# Fitting a nanobody to a helical site on an acyl-CoA dehydrogenase

A surface that mixes oily and charged side chains sets a binder two tasks: it must cover the nonpolar patches, and it must offer partners or water to the polar groups beside them. The site on this target, an acyl-CoA dehydrogenase from Bradyrhizobium, posed that problem, with methionines, alanines and aromatic rings lying among acidic and basic residues.

Target sequence: MNYAEFTNDSLTMMYEAVRGALAADDALRGEGEEPRFRVRETPEWKLHASALEAEMLKRGMFFGAIDWSSGQPDLPFER

Starting nanobody (VHH): EVQLVESGGGLVQPGGSLTLSCAASGSISNILAMAWYRQAPGKKRELVAGITINDRTYYMDSVKGRFTISRDNAKNSVYLQMNSLRAEDTAVYYCAAAVWLDDDIELYWGQGTLVTVSS

In silico complex, binder last:
């Protein structure tokens, strides 16, 4: 996909779509279920996200980077 | 393939309200996000509001507090509640879906629904 043709808002929506798919998978994994989109298991997702980041950085856009390091469920209590 | 059909556009006075609806059909299981874009004459198409499958929402600054995006998973539909409408909100509004297909995200577009805000 040629990301140079997208507006800044479209890039933002697509990047947030990747973040949302990852969060949905992680929530299912936290419940002991199979991930719906297999984002962490499918390297094309990370490649797509990286291409979006590269275009956004080229444009000087600010964004919160996706955290690929966590696959664990949220813990509701303190240690 | 995803098909998107918008409805709810029309003529409204400043300060009025409209609700836009977008129904998705076809291969909808891979929709990651749905959104509303708008395009006024002579302007670029701009993202108005979006909602991800994990219910994260995004709004352009000029509509925050006036517009609300919501989703009904049972109907595979997304809605844009537009309150306190202004002349500047006049545009063709397009539903969009971000779909994971063939190892990439693809955007699908509806045909648009016209919103006119005028006295």
């Amino acid at each position: 996909m040629n990301y140079a043709e997208f507006t800044n808002d479209s890039l933002t929506m697509m990047y947030e779509a990747v973040r949302g798919a990852l969060a949905a998978d992680d929530a299912l994994r936290g419940e002991g279920e199979e991930p719906r989109f297999r984002v962490r298991e499918t390297p094309e997702w990370k490649l797509h996200a990286s291409a979006l980041e590269a275009e956004m950085l080229k444009r000087g856009m600010f964004f919160g980077a996706i955290d690929w390091s966590s696959g664990q469920p949220d813990l509701p209590f303190e240690r | 393939e995803v098909q998107l059909v918008e409805s709810g556009g029309g003529l409204v006075q400043p300060g009025g309200s409209l609700t836009l609806s977008c129904a998705a059909s076809g291969s909808i299981s891979n929709i990651l996000a749905m959104a509303w874009y708008r395009q006024a004459p002579g302007k670029k198409r701009e993202l108005v509001a979006g909602i991800t499958i994990n219910d994260r929402t995004y709004y352009m600054d000029s509509v925050k507090g006036r517009f609300t995006i919501s989703r009904d998973n049972a109907k595979n539909s997304v809605y844009l509640q537009m309150n306190s409408l202004r002349a500047e909100d006049t545009a063709v509004y397009y539903c969009a879906a971000a779909v994971w297909l063939d190892d990439d995200i693809e955007l699908y577009w509806g045909q648009g629904t016209l919103v006119t805000v005028s006295s």

All structures and outcomes described here were predicted by computer, and none was measured. Residues are numbered sequentially along each chain, without an antibody numbering scheme.

At the start, the binder's framework and CDR2 lay along the helical stretch from target D9 to A23. CDR1 reached the loop carrying target R36 and F37, while CDR3 met the target's N-terminal region and the helix bearing its E44, W45 and H48. Each round edited the template, meaning the best design so far, and was judged against it.

## Round 1: Y58I+D103Y

Y58I+D103Y was predicted to improve binding, and the variant became the template. In CDR2, Y58 had made no steady contact, whereas I58 rested against target T12, M13 and E16. In CDR3, D103 had held a negative charge beside target E44. The neutral Y103 lay against target T42 and E44 and formed a backbone hydrogen bond to H48.

Added packing and relief of repulsion plausibly outweighed the contacts lost by binder A33, Y37 and L47, though neither edit could be credited alone.

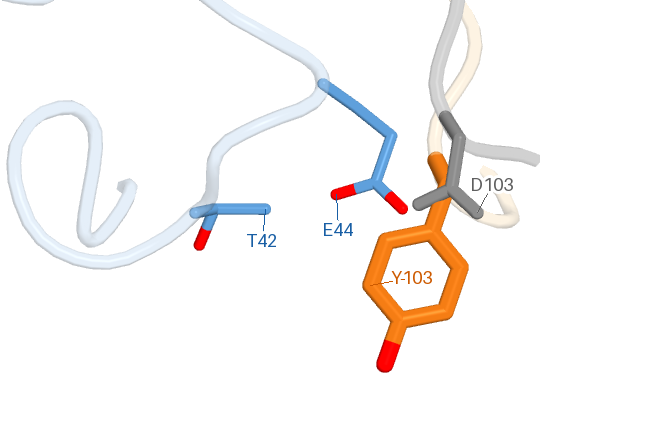
D103Y beside target T42 and E44, with the old side chain in gray, the new one in orange and target residues in blue. The close-ups each come from a single predicted structure, whose polar contacts are dashed; the text follows the consensus of the predictions, so the two can differ.

## Round 2: W100E+L107Y

With W100E+L107Y, predicted binding was much weaker, and the template stood. Both positions lie in CDR3, where W100 had covered target E44, W45 and H48, and L107 had touched target F6. The variant could not be placed reliably, so its contacts were unknown. Replacing a broad ring with an acid near target E44 was a likely liability, but the bulkier residue at 107 may also have contributed.

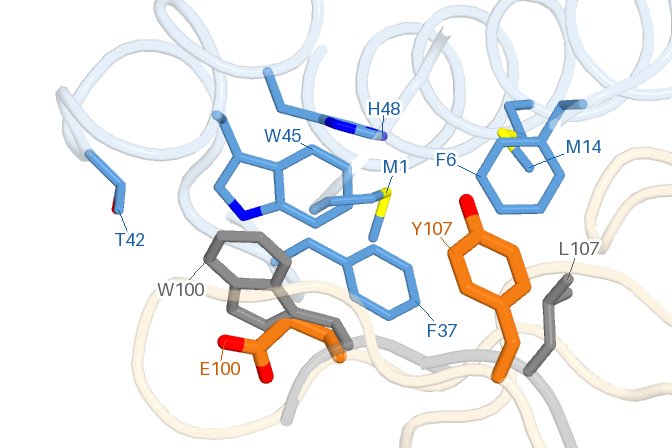
W100E+L107Y with target M1, F6, M14, F37, T42, W45 and H48.

## Round 3: N54G+I58N

N54G+I58N was expected to reduce affinity and was dropped. Binder N54 had rested on target G20, which glycine only grazed. Binder N58 merely brushed target D9 and M13, in place of isoleucine's firmer packing, and binder Y103 lost its backbone hydrogen bond to target H48. Together, the edits appeared to loosen CDR2's hold on the helix.

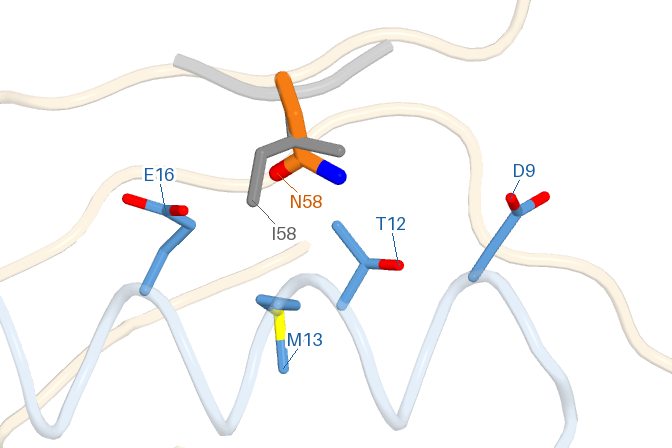
I58N near target D9, T12, M13 and E16.

## Round 4: I58N+Y103D

Predicted binding was far weaker after I58N+Y103D, so neither edit was kept. Binder N58 again made only glancing contact, while D103 gave up target T42 and put a like charge back beside E44. Target H48 lost its hydrogen bonds with binder positions 103 and 104 and its packing with W100. The cost thus seemed to spread along CDR3, beyond the edited residue.

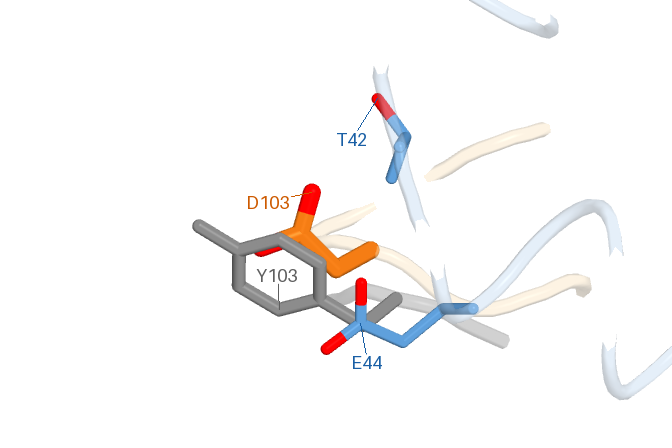
Y103D next to target T42 and E44.

## Round 5: W100Y+Y103D

The pair W100Y+Y103D was predicted to impair binding greatly and was discarded. The nanobody settled in a different orientation. Its Y100 met target L47 and A51 instead of E44, W45 and H48, while its D103 touched target N2 and made a backbone-to-backbone hydrogen bond with Y3. These new contacts were apparently a poor substitute for the original seating of CDR3.

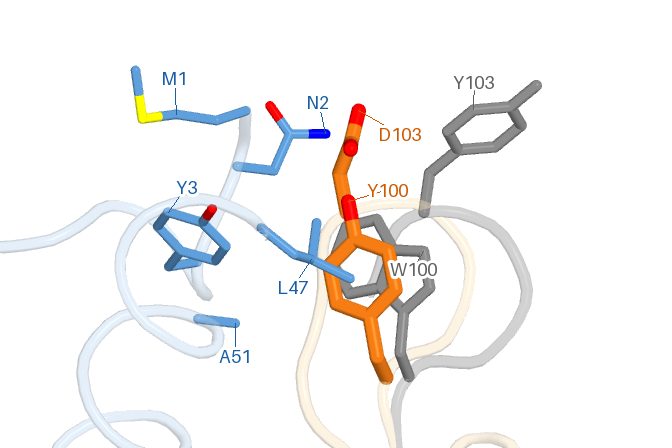
W100Y+Y103D, with the old binder laid onto the new pose, near target M1, N2, Y3, L47 and A51.

## Round 6: I31L+I58H

I31L+I58H left predicted binding about the same, and the template was retained. In CDR1, either residue at 31 only skimmed target R36 and F37. Binder H58 traded packing against target M13 and E16 for contact and a hydrogen bond with D9, while still touching T12.

Elsewhere, binder I105 gained target W45, binder I53 lost target G20, and binder W100 and Y103 lost interactions with target H48. The new polar contact may have helped offset these losses.

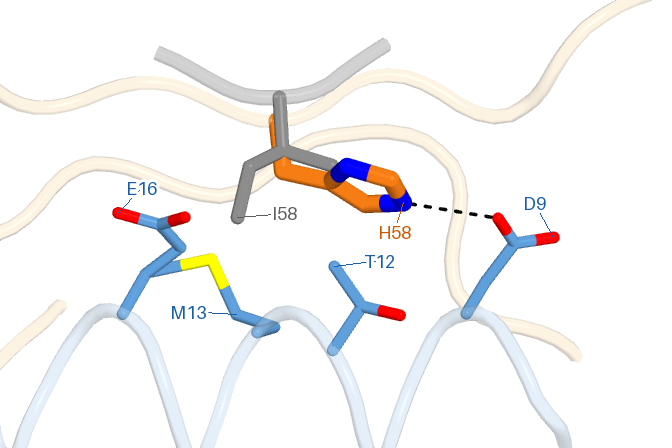
I58H among target D9, T12, M13 and E16.

## Round 7: S29T+I53V

S29T+I53V was expected to enhance affinity and was carried forward. In CDR1, T29 preserved serine's backbone hydrogen bond to target R36. In CDR2, the shorter V53 kept target G20 and F37 but no longer reached A24.

The edited positions did not explain the gain themselves. Binder T52 picked up target A17 and binder L107 picked up target M14, suggesting a small, favorable settling of the interface.

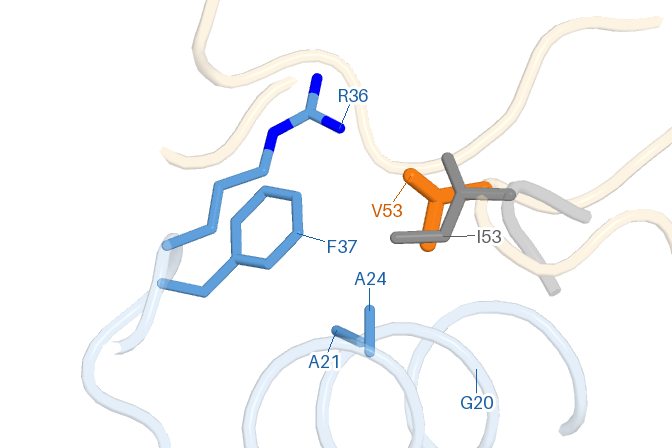
I53V with target G20, A21, A24, R36 and F37.

## Round 8: Y103V+D104P

With Y103V+D104P, predicted binding became much weaker, and the template stayed. Binder V103 touched target E44 but missed T42, and P104 met target M1 in place of aspartate's hydrogen bond to H48. Binder T52 and A98 also lost packing. Proline restricts the backbone and lacks an amide hydrogen, so it may have distorted CDR3 while valine reduced its reach.

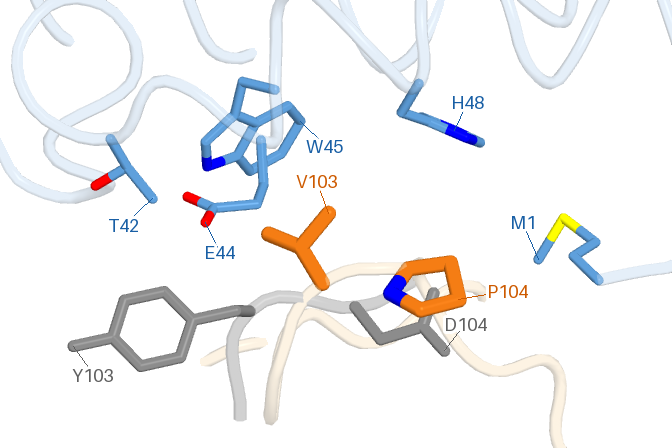
Y103V+D104P beside target M1, T42, E44, W45 and H48.

## Round 9: T29I+V53L

T29I+V53L was predicted to impair binding and was set aside. Binder I29 kept the backbone bond to target R36 and added packing there, while L53 held target F37 but lost G20. Binder W100 gained target F37, yet binder L32 and T52 left target A17, and binder L107 left target M14. Contact seemed to shift toward the target's loop at the expense of its helix.

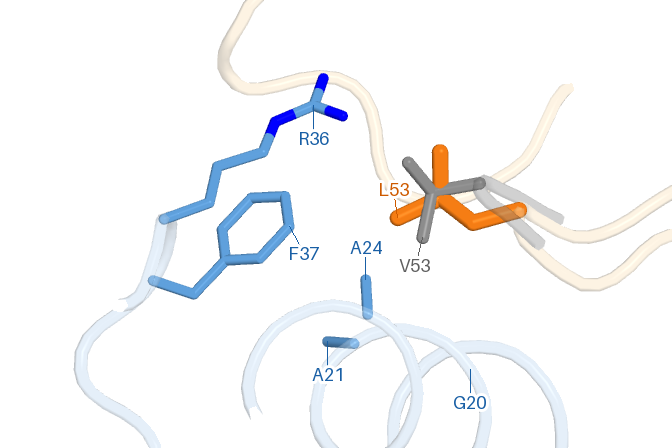
V53L near target G20, A21, A24, R36 and F37.

## Round 10: V53I+I105E

Predicted binding was stronger with V53I+I105E, which became the new template. The restored I53 touched target G20 and F37, as valine had. In CDR3, E105 retained isoleucine's packing against target M14 and H48 and added a hydrogen bond to H48. Glutamate plausibly suited this spot because its methylene groups can pack while its carboxylate accepts a bond from histidine, although the edit was not tested alone.

Binder A33, A35 and L47 also gained contacts with target A17, M13 and D9, respectively, while binder T52 and I58 gave up some packing.

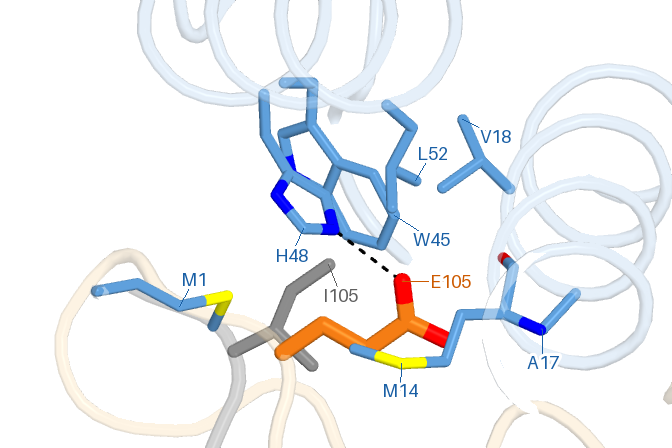
I105E among target M1, M14, A17, V18, W45, H48 and L52.

## Round 11: I53Q+A98G

I53Q+A98G was expected to reduce affinity sharply and was not adopted. Binder Q53 kept target F37 and hydrogen-bonded to R36, but lost G20. In CDR3, A98 had lightly touched target M13 and A17, whereas G98 made no lasting contact.

These modest changes did not account for so large a drop. The cost of partly burying a polar amide, or extra loop flexibility from glycine, may have played a part.

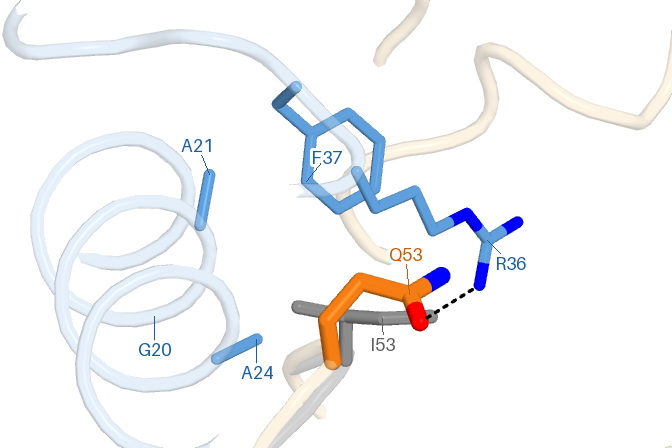
I53Q beside target G20, A21, A24, R36 and F37.

## Round 12: Y103K+E105M

After Y103K+E105M, predicted binding was weaker, leaving the template unchanged. Binder K103 lay against target E44 but formed no salt bridge despite the opposite charge, and it lost T42. Binder M105 contacted target M1, M14 and H48 without glutamate's hydrogen bond.

Binder L32 and A33 also left target A17, and binder L47 lost its bond to target D9. Extra packing on target S10 and M13 evidently did not compensate.

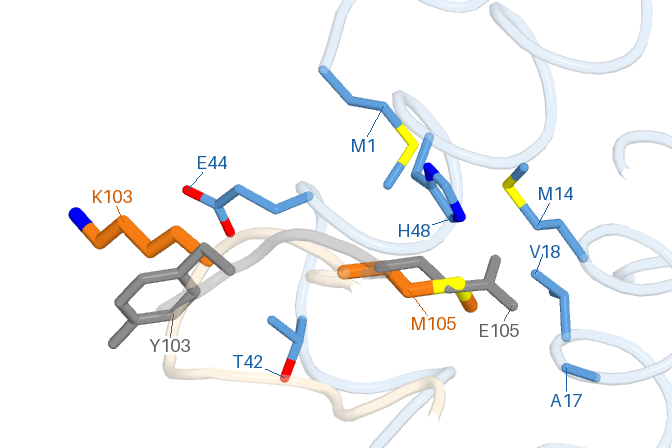
Y103K+E105M with target M1, M14, A17, V18, T42, E44 and H48.

## Round 13: T29S+R56I

T29S+R56I was predicted to impair binding, so the template stood. Binder S29 maintained the backbone bond to target R36. In CDR2, I56 removed arginine's positive charge from near target R19 but scarcely reached E16, and binder L47 lost its bond to target D9.

Removing a like-charge pair was therefore no guarantee of improvement. R56 had formed a salt bridge with target E16 in the starting design and perhaps still offered some attraction, or threonine's methyl group at 29 may have mattered.

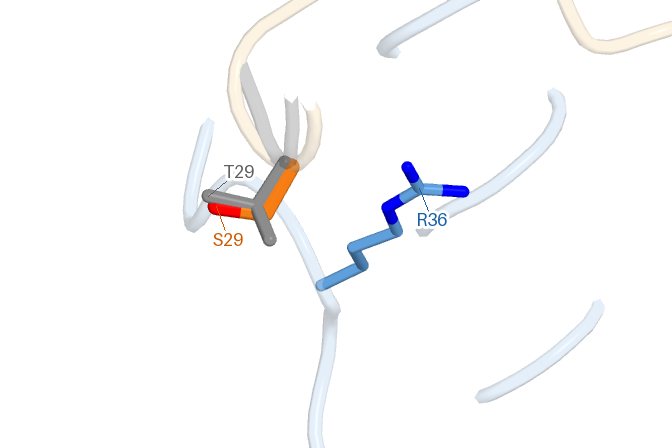
T29S next to target R36.

## Round 14: Y103D+E105I

Y103D+E105I, which restored two starting residues, made predicted binding far weaker and was rejected. Binder D103 again faced the like charge of target E44 and lost T42. Binder I105 covered target M1, M14 and H48, but its side chain could not hydrogen-bond. As in round 12, binder L32, A33 and L47 lost helix contacts, although T52 and I58 gained some. Renewed repulsion and the missing bond probably added up.

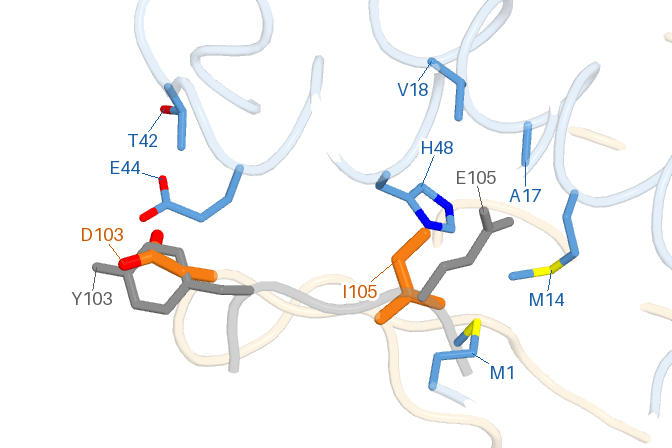
Y103D+E105I near target M1, M14, A17, V18, T42, E44 and H48.

## Round 15: A96T+E105F

A96T+E105F was expected to reduce affinity greatly and went no further. At the base of CDR3, A96 had grazed target M13, and T96 had no stable contact. Binder F105 lay against target M1, M14 and H48 with no hydrogen bond, and binder L32, A33 and L47 lost the same helix contacts again. Nonpolar bulk appeared unable to replace glutamate, though threonine may also have disturbed the loop's base.

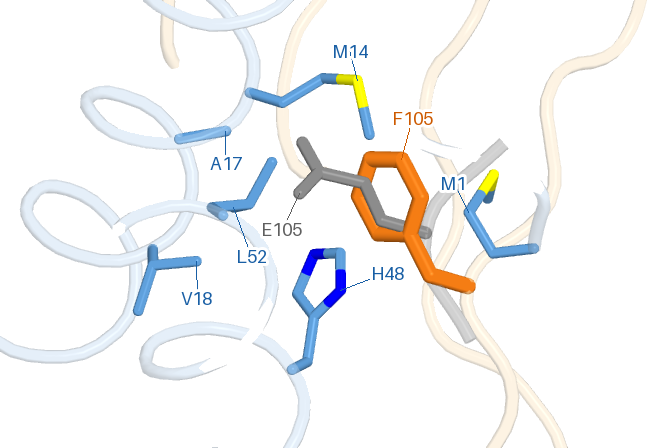
E105F among target M1, M14, A17, V18, H48 and L52.

## Round 16: W100F+E105S

Predicted binding was much weaker with W100F+E105S, and the template was kept. Binder F100 still met target E44, W45 and H48, but with a smaller ring. Binder S105 hydrogen-bonded to target H48 while losing the packing against M14 and H48. The bond alone was apparently insufficient when both side chains shrank.

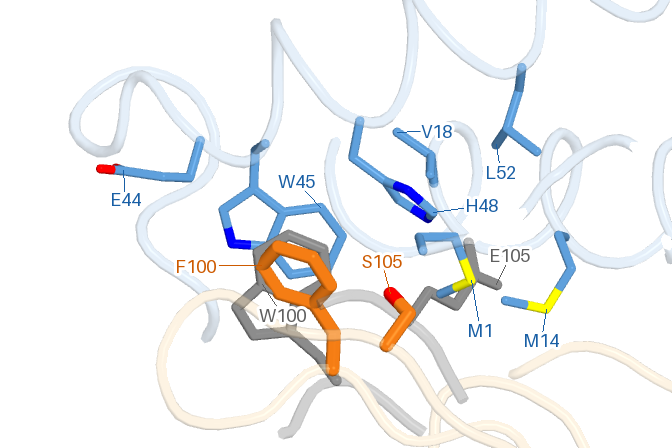
W100F+E105S with target M1, M14, V18, E44, W45, H48 and L52.

## Round 17: T29D+D104K

T29D+D104K had little effect on expected affinity and did not displace the template. Binder D29 kept the backbone bond to target R36, and K104 rested on target M1 as aspartate had. Neither contact requires a particular charge, which may explain the tolerance, although opposing effects could have cancelled.

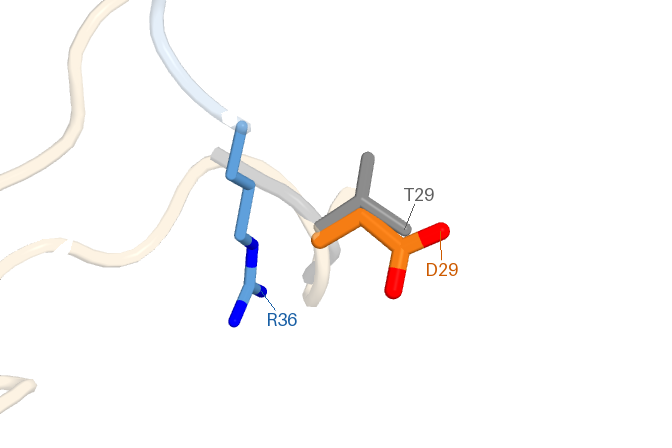
T29D beside target R36.

## What this target wants from a binder

The best design was the template from round 10, which differed from the start by S29T+Y58I+D103Y+I105E. Its predicted binding was far stronger than the starting nanobody's, and its interface was modelled with confidence.

Final sequence: EVQLVESGGGLVQPGGSLTLSCAASGSITNILAMAWYRQAPGKKRELVAGITINDRTIYMDSVKGRFTISRDNAKNSVYLQMNSLRAEDTAVYYCAAAVWLDYDEELYWGQGTLVTVSS

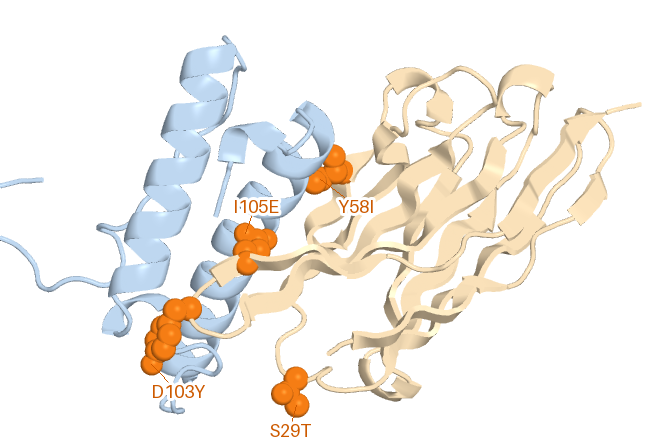
The whole final complex, with the target in pale blue, the binder in pale orange and side chains that differ from the start as orange spheres.

Because edits came in pairs, preferences at single positions remain inferences. In CDR3, the predictions favored tryptophan at 100 across target E44, W45 and H48, and a neutral tyrosine at 103 over target T42 and E44. At 105 they favored glutamate, which both packed against target M14 and H48 and hydrogen-bonded to the histidine.

In CDR2, they favored isoleucine or valine at 53, spanning target G20 and F37, along with the original N54 and R56. Position 58 fared best with a side chain in steady contact with the helix, such as isoleucine or histidine. Binder L32, A33, A35, Y37, L47 and L107 supplied much of the remaining interface. Position 29 bonded through its backbone with every residue tried, and 104 appeared to tolerate either charge.

The predictions disfavored designs with aspartate at 103, a smaller residue at 100, a purely nonpolar or very short side chain at 105, or asparagine at 58. Variants with leucine or glutamine at 53, or with a new glycine or proline in the binding loops, also fared poorly. Overall, they favored broad packing along the target's helices, with polar groups placed where they could bond without giving up that packing.